Scientist: The target is the bacterial endoribonuclease YoeB: MQMRVIQWDFDAWEDYLYWQGQDKKILKRINQLLKDICRNPFEGIGKPEPLKGNLTGFWSRRVDGEHRLIYAVEESVVVVISCRGHYND

The starting binder is a nanobody: EVQLVESGGGLVQAGGSLRLFCAASGFILRIKIVAWLRQAPGKRREWVAYIMKYPGTGYADSVRDRFTISRDNAKNTVSLQMNSLKPEDTAIYFCAAARRFLDSLDDVDGLFDHWGQGTQVTVSS

Where do they meet?

Colleague: With each chain numbered sequentially, YoeB offers an acidic patch, D9, D11 and E14, around F10, and a hydrophobic surface including L55, F58, A72, V79 and I81, bordered by N54. The binder's CDR1 covers the acidic patch and F10, CDR2 spans D9, V79 and I81, and CDR3 meets N54, L55, F58 and I81. All structures and binding effects here come from computation, not measurement.

Scientist: Call the best design so far the template. What does the first round, R30K in CDR1, do?

Colleague: It is expected to reduce affinity. Arginine rests on target F10 and forms salt bridges with D11 and E14. Lysine keeps all of these and also packs against D11, so the contacts don't explain the loss.

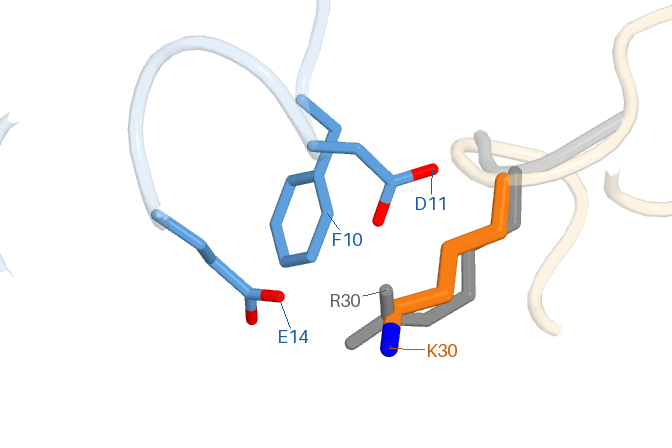
R30K beside target F10, D11 and E14, with the old side chain gray, the new one orange and target residues blue. These views use one predicted model apiece and draw its polar contacts as dashes; the description keeps to bonds found in a majority of the models.

Scientist: And L105F, in CDR3?

Colleague: Predicted affinity is about the same, so the template stands. Either side chain only grazes target N54, and a new contact between binder M52 and N54 brings no evident benefit.

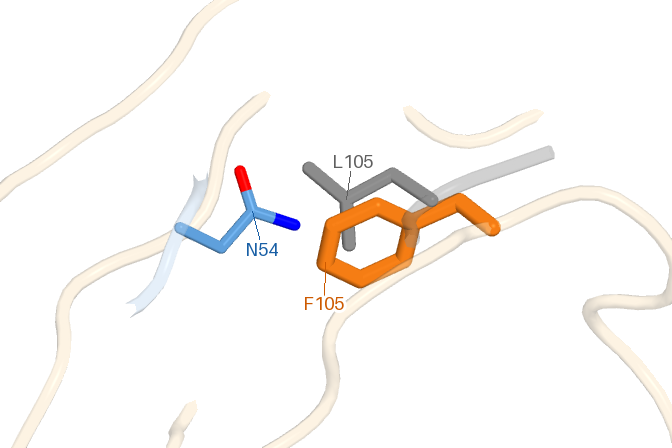
L105F near target N54.

Scientist: What about R30G with K32R, both in CDR1?

Colleague: The calculation strongly disfavors the pair and yields no reliable pose. In the template, binder R30 and K32 together pair with target D9, D11 and E14. Glycine cannot form a salt bridge and loosens the backbone, while arginine at 32 keeps the charge but changes its reach. Either could contribute.

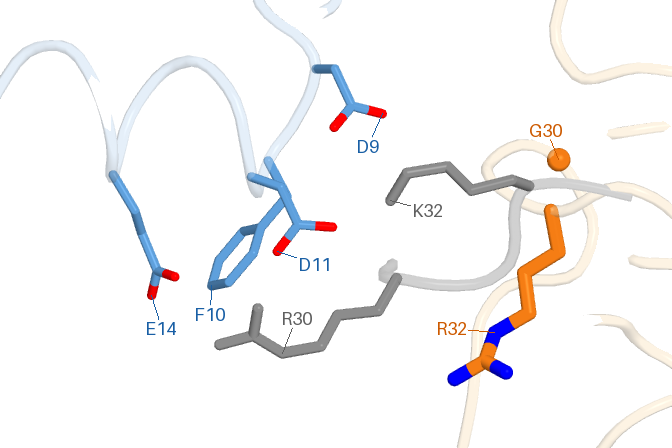
R30G and K32R laid onto the template's pose, with target D9, F10, D11 and E14.

Scientist: In CDR2, how do Y50T and Y54K fare?

Colleague: That variant is predicted to bind far more weakly, and its placement is uncertain. Binder Y50 hardly reaches target N54, but binder Y54 hydrogen-bonds to D9 and lies against V79 and I81. Lysine might suit the acid, yet probably replaces the ring's packing poorly. Neither swap is isolated, though.

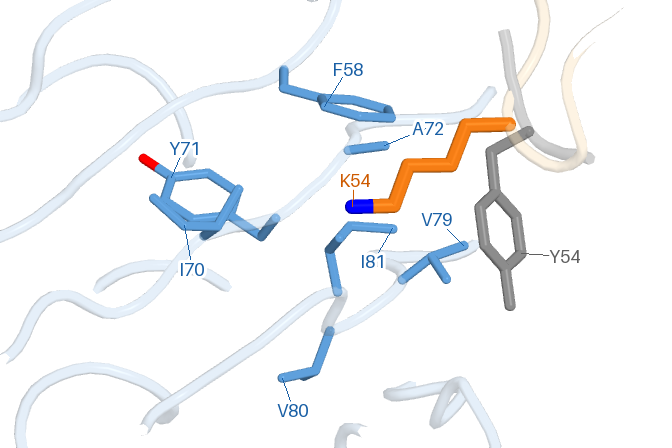
Y54K overlaid on the template's pose, near target F58, A72, V79 and I81.

Scientist: Suppose P55V in CDR2 comes with F101L in CDR3.

Colleague: Together they are expected to enhance affinity, and both enter the template. Proline has no steady target contact, whereas valine sits against target G57, F58 and A72. Leucine keeps phenylalanine's partners, target L55, F58 and I81, and binder Y50 now rests on N54. Fuller coverage of the hydrophobic surface is a plausible reason, but the credit belongs to the pair.

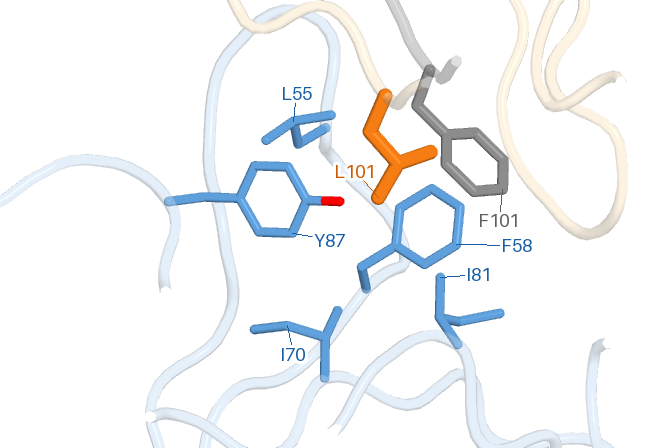
F101L among target L55, F58, I70, I81 and Y87.

Scientist: What happens with L29V and K32Y in CDR1?

Colleague: They are far inferior by the score, with no dependable pose. Binder L29 leans on target F10, and K32 bridges D9 and D11. Valine shortens the first side chain and tyrosine removes the second's charge, so both parts of that contact may suffer.

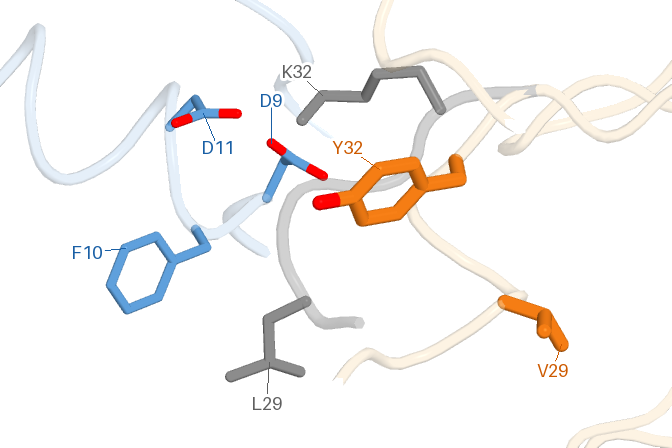
L29V and K32Y placed on the template's pose, with target D9, F10 and D11.

Scientist: And L105H alone?

Colleague: It is expected to reduce affinity sharply. Neither residue holds a steady target contact, and binder Y54 even gains packing on target F58, so the interface offers no explanation.

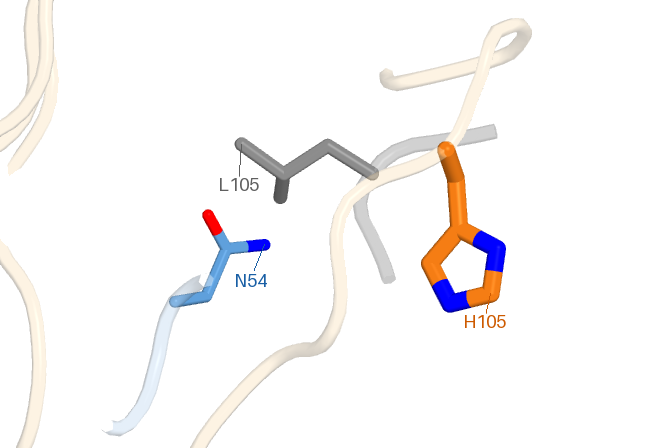
L105H near target N54.

Scientist: The next round combines V55I with S104E, in CDR3.

Colleague: The calculation is indifferent, and neither is kept. Isoleucine retains target G57 and F58 but loses A72. Binder position 104 only brushes target N54 as serine or glutamate, while binder Y50 gains a hydrogen bond to N54. A slightly larger branched side chain seems tolerated at 55.

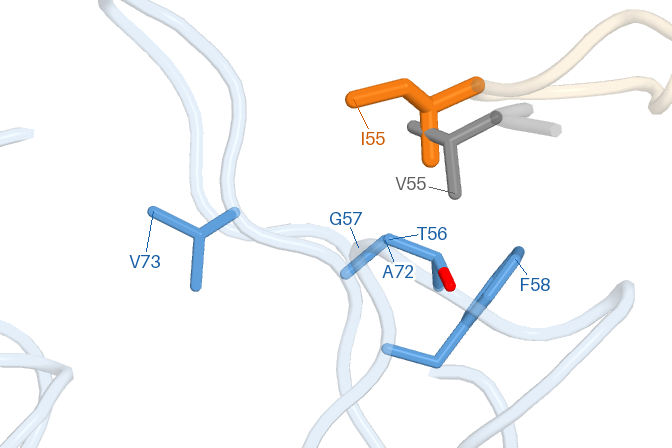
V55I beside target T56, G57, F58, A72 and V73.

Scientist: How about R30W with the reversal L101F?

Colleague: This design is predicted to bind more weakly. Tryptophan lies on target F10 and D11 but gives up the salt bridges to D11 and E14, and binder F27 loses F10. Phenylalanine at 101 trades target L55 for Y87, and binder Y50 gains a hydrogen bond to N54. The missing charge is a reasonable suspect, although either swap could be responsible.

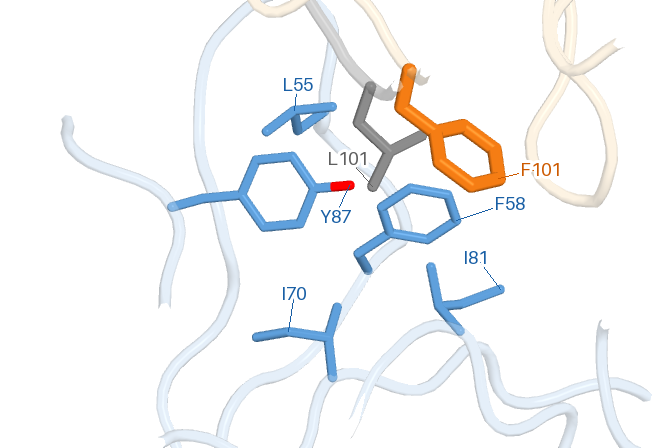
L101F among target L55, F58, I70, I81 and Y87.

Scientist: What does L29M do?

Colleague: It leaves expected affinity essentially unchanged, and leucine stays. Methionine also rests on target F10, suggesting that another nonpolar chain of similar size can cover that ring.

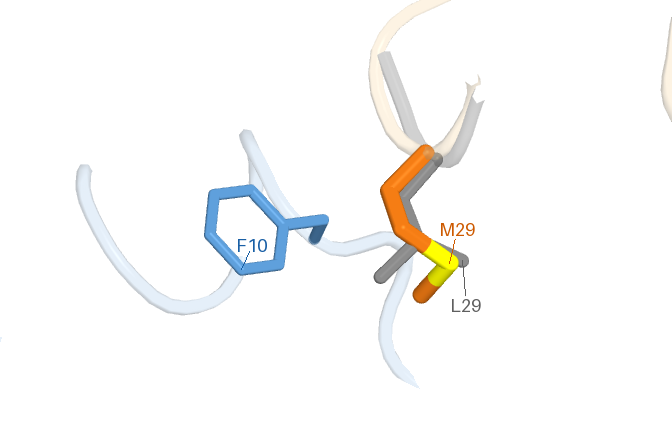
L29M beside target F10.

Scientist: And L29H with Y54E?

Colleague: They are heavily disfavored by the calculation, which cannot settle on a pose. Histidine makes a partner of target F10 more polar. Glutamate removes the ring lying on target V79 and I81 and would bring negative charge near D9, where repulsion seems likely.

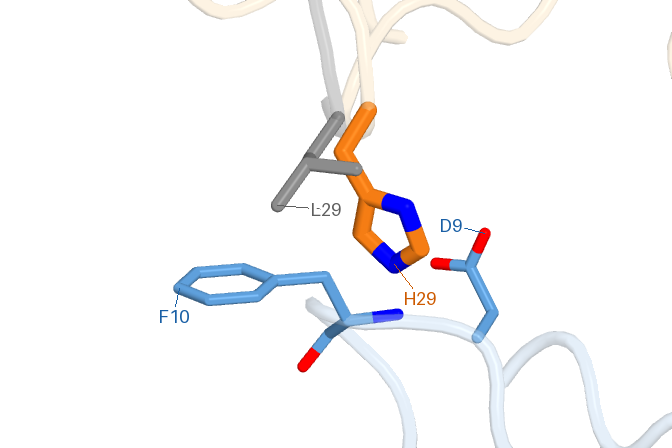
L29H superimposed on the template's pose, with target D9 and F10.

Scientist: What if CDR2 takes Y50I and Y54N?

Colleague: Much weaker binding is predicted, again without a trustworthy pose. Binder Y50 packs against target N54 in this template, so both swaps remove a ring from the interface. Asparagine can hydrogen-bond, but is probably too short and polar to span target D9, V79 and I81 as tyrosine does.

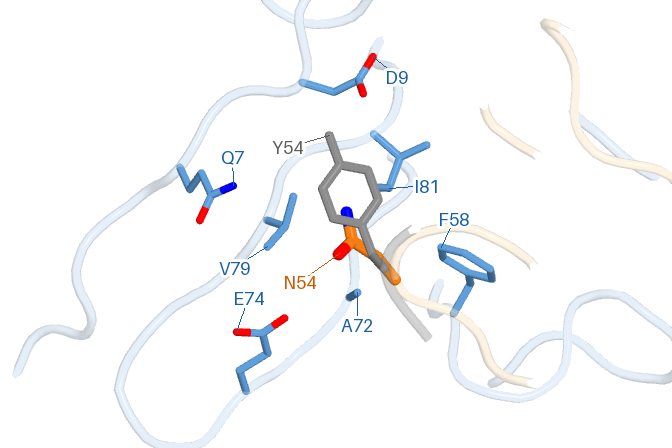
Y54N laid onto the template's pose, with target residues including D9, F58, V79 and I81.

Scientist: Back in CDR3, what about L105T?

Colleague: It is markedly inferior by the score. Neither leucine nor threonine touches the target consistently, so contacts don't account for it. Since phenylalanine is tolerated and histidine is not, a large nonpolar residue here may support the loop's own shape.

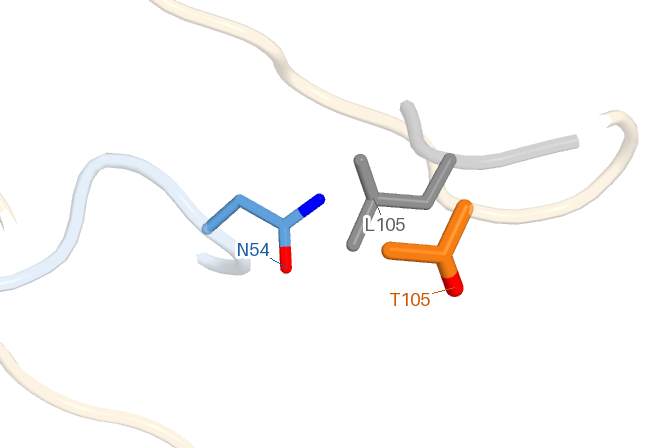
L105T near target N54.

Scientist: Then V55L with L101R?

Colleague: That pair is expected to reduce affinity greatly, and no convincing pose emerges. Arginine would bring a charge among target L55, F58 and I81, where shedding its water should be costly. Leucine at 55 may also fit target G57, F58 and A72 less well than valine.

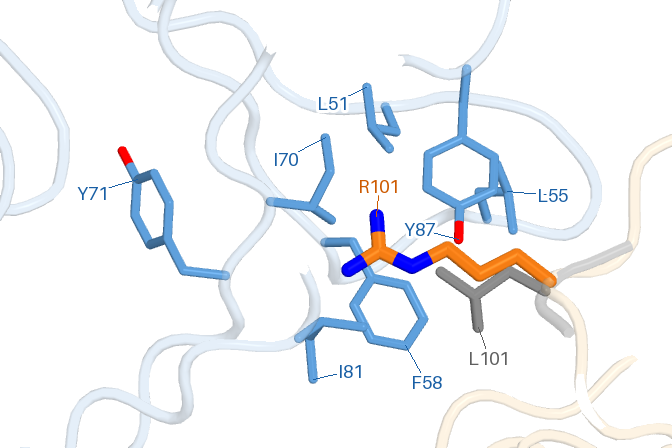
L101R overlaid on the template's pose, with target residues including L55, F58, I81 and Y87.

Scientist: What comes of D103P, in CDR3?

Colleague: It is predicted to bind more tightly and becomes the template. Aspartate lies against target L55; proline keeps that contact and adds a backbone hydrogen bond to target N54, which also gains one from binder Y50. Proline may hold the loop with its carbonyl toward N54, and its nonpolar ring should suit L55 better than a carboxylate.

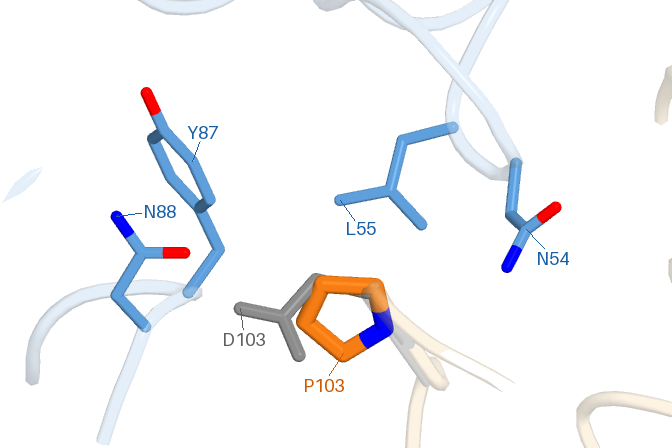
D103P with target N54, L55, Y87 and N88.

Scientist: How does a round of L29A and Y50W go?

Colleague: The calculation disfavors it by a wide margin. Alanine still touches target F10, though it has less surface to offer. Tryptophan stays against target N54 without tyrosine's hydrogen bond. Binder P103 also loses target L55, while L101 gains packing and a backbone hydrogen bond with Y87. Apparently those gains don't cover the losses.

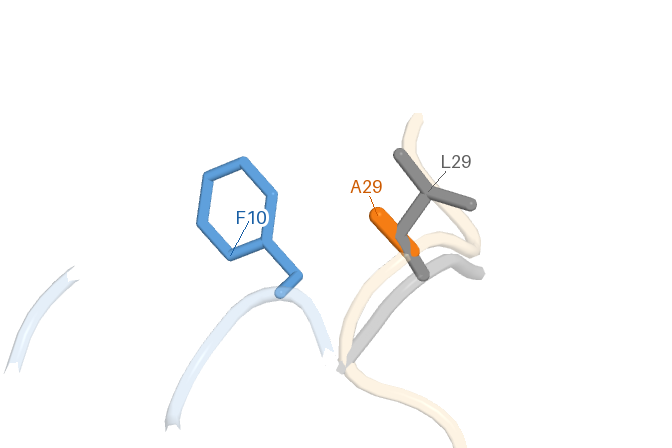
L29A beside target F10.

Scientist: And V55P together with L105F?

Colleague: Weaker binding is predicted. Valine covers target G57 and F58, whereas proline only skims T56 and E74. Phenylalanine now packs against target N54, binder Y50 bonds to that residue's backbone, and binder Y54 reaches F58, without making up the difference. L105F alone is neutral on the starting design, which points toward the loss of valine, though the background differs.

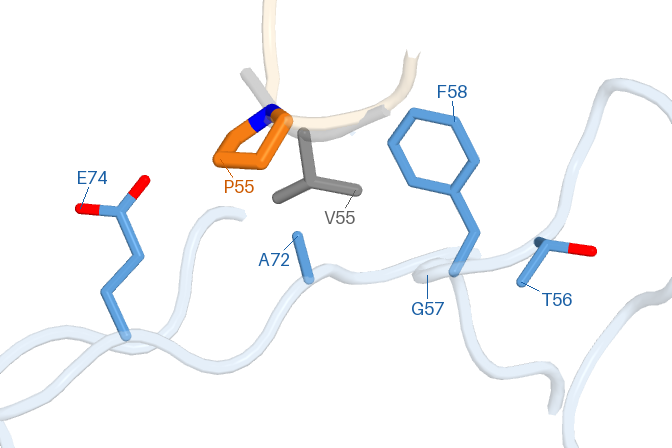
V55P near target T56, G57, F58, A72 and E74.

Scientist: What about L102F and P103E, neighbors in CDR3?

Colleague: They are inferior by the score. Either residue at 102 scarcely meets target N54 and L55. Glutamate keeps proline's contacts, adds a backbone-to-backbone hydrogen bond with N54 and reaches Y87, while binder L105 settles against N54. Those added contacts don't explain a loss. Giving up proline's rigidity for an acid might, but L102F could contribute too.

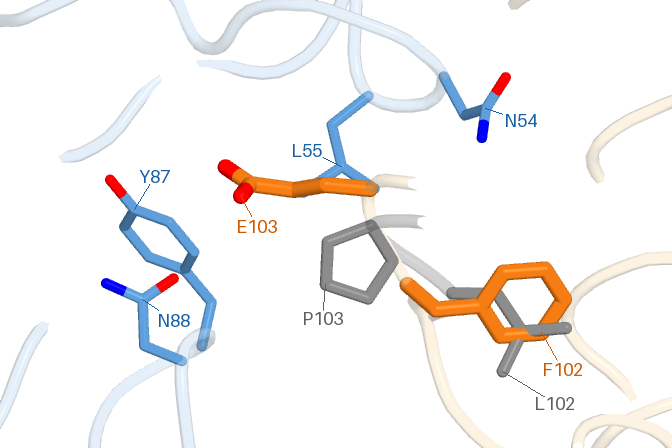
L102F and P103E with target N54, L55, Y87 and N88.

Scientist: Which design comes out best overall?

Colleague: The one carrying P55V, F101L and D103P. It is predicted to bind more tightly than the start, with moderate confidence in its modelled interface. Its sequence is: EVQLVESGGGLVQAGGSLRLFCAASGFILRIKIVAWLRQAPGKRREWVAYIMKYVGTGYADSVRDRFTISRDNAKNTVSLQMNSLKPEDTAIYFCAAARRLLPSLDDVDGLFDHWGQGTQVTVSS

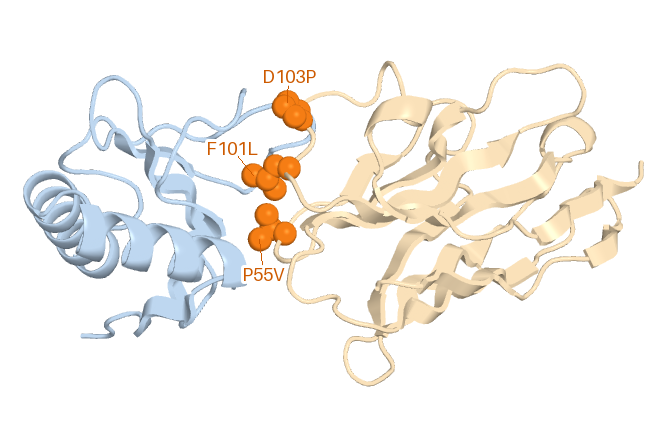
The whole final complex, with the target pale blue, the binder pale orange and side chains that differ from the start as orange spheres.

Scientist: So what does this target want from a binder?

Colleague: The predictions favor positive charge against its acidic patch: binder R30 for target D11 and E14, K32 for D9 and D11, and K53 for D9. Arginine is preferred to lysine at 30. Target F10 takes nonpolar cover from binder F27 and a leucine or methionine at 29.

On the hydrophobic surface, they favor binder Y54 linking target D9 to V79 and I81, valine or perhaps isoleucine at 55 against G57 and F58, and L101 against L55, F58 and I81. Around target N54, they favor hydrogen bonds from binder Y50 and the backbone of P103, with M52 packed alongside.

They disfavor designs that strip charge from CDR1, replace the tyrosines at 50 or 54, shrink 29 or put a charge at 101, although those lessons come from paired swaps. Single swaps argue against histidine or threonine at 105, where the predictions favor a large nonpolar side chain even though it hardly meets the target.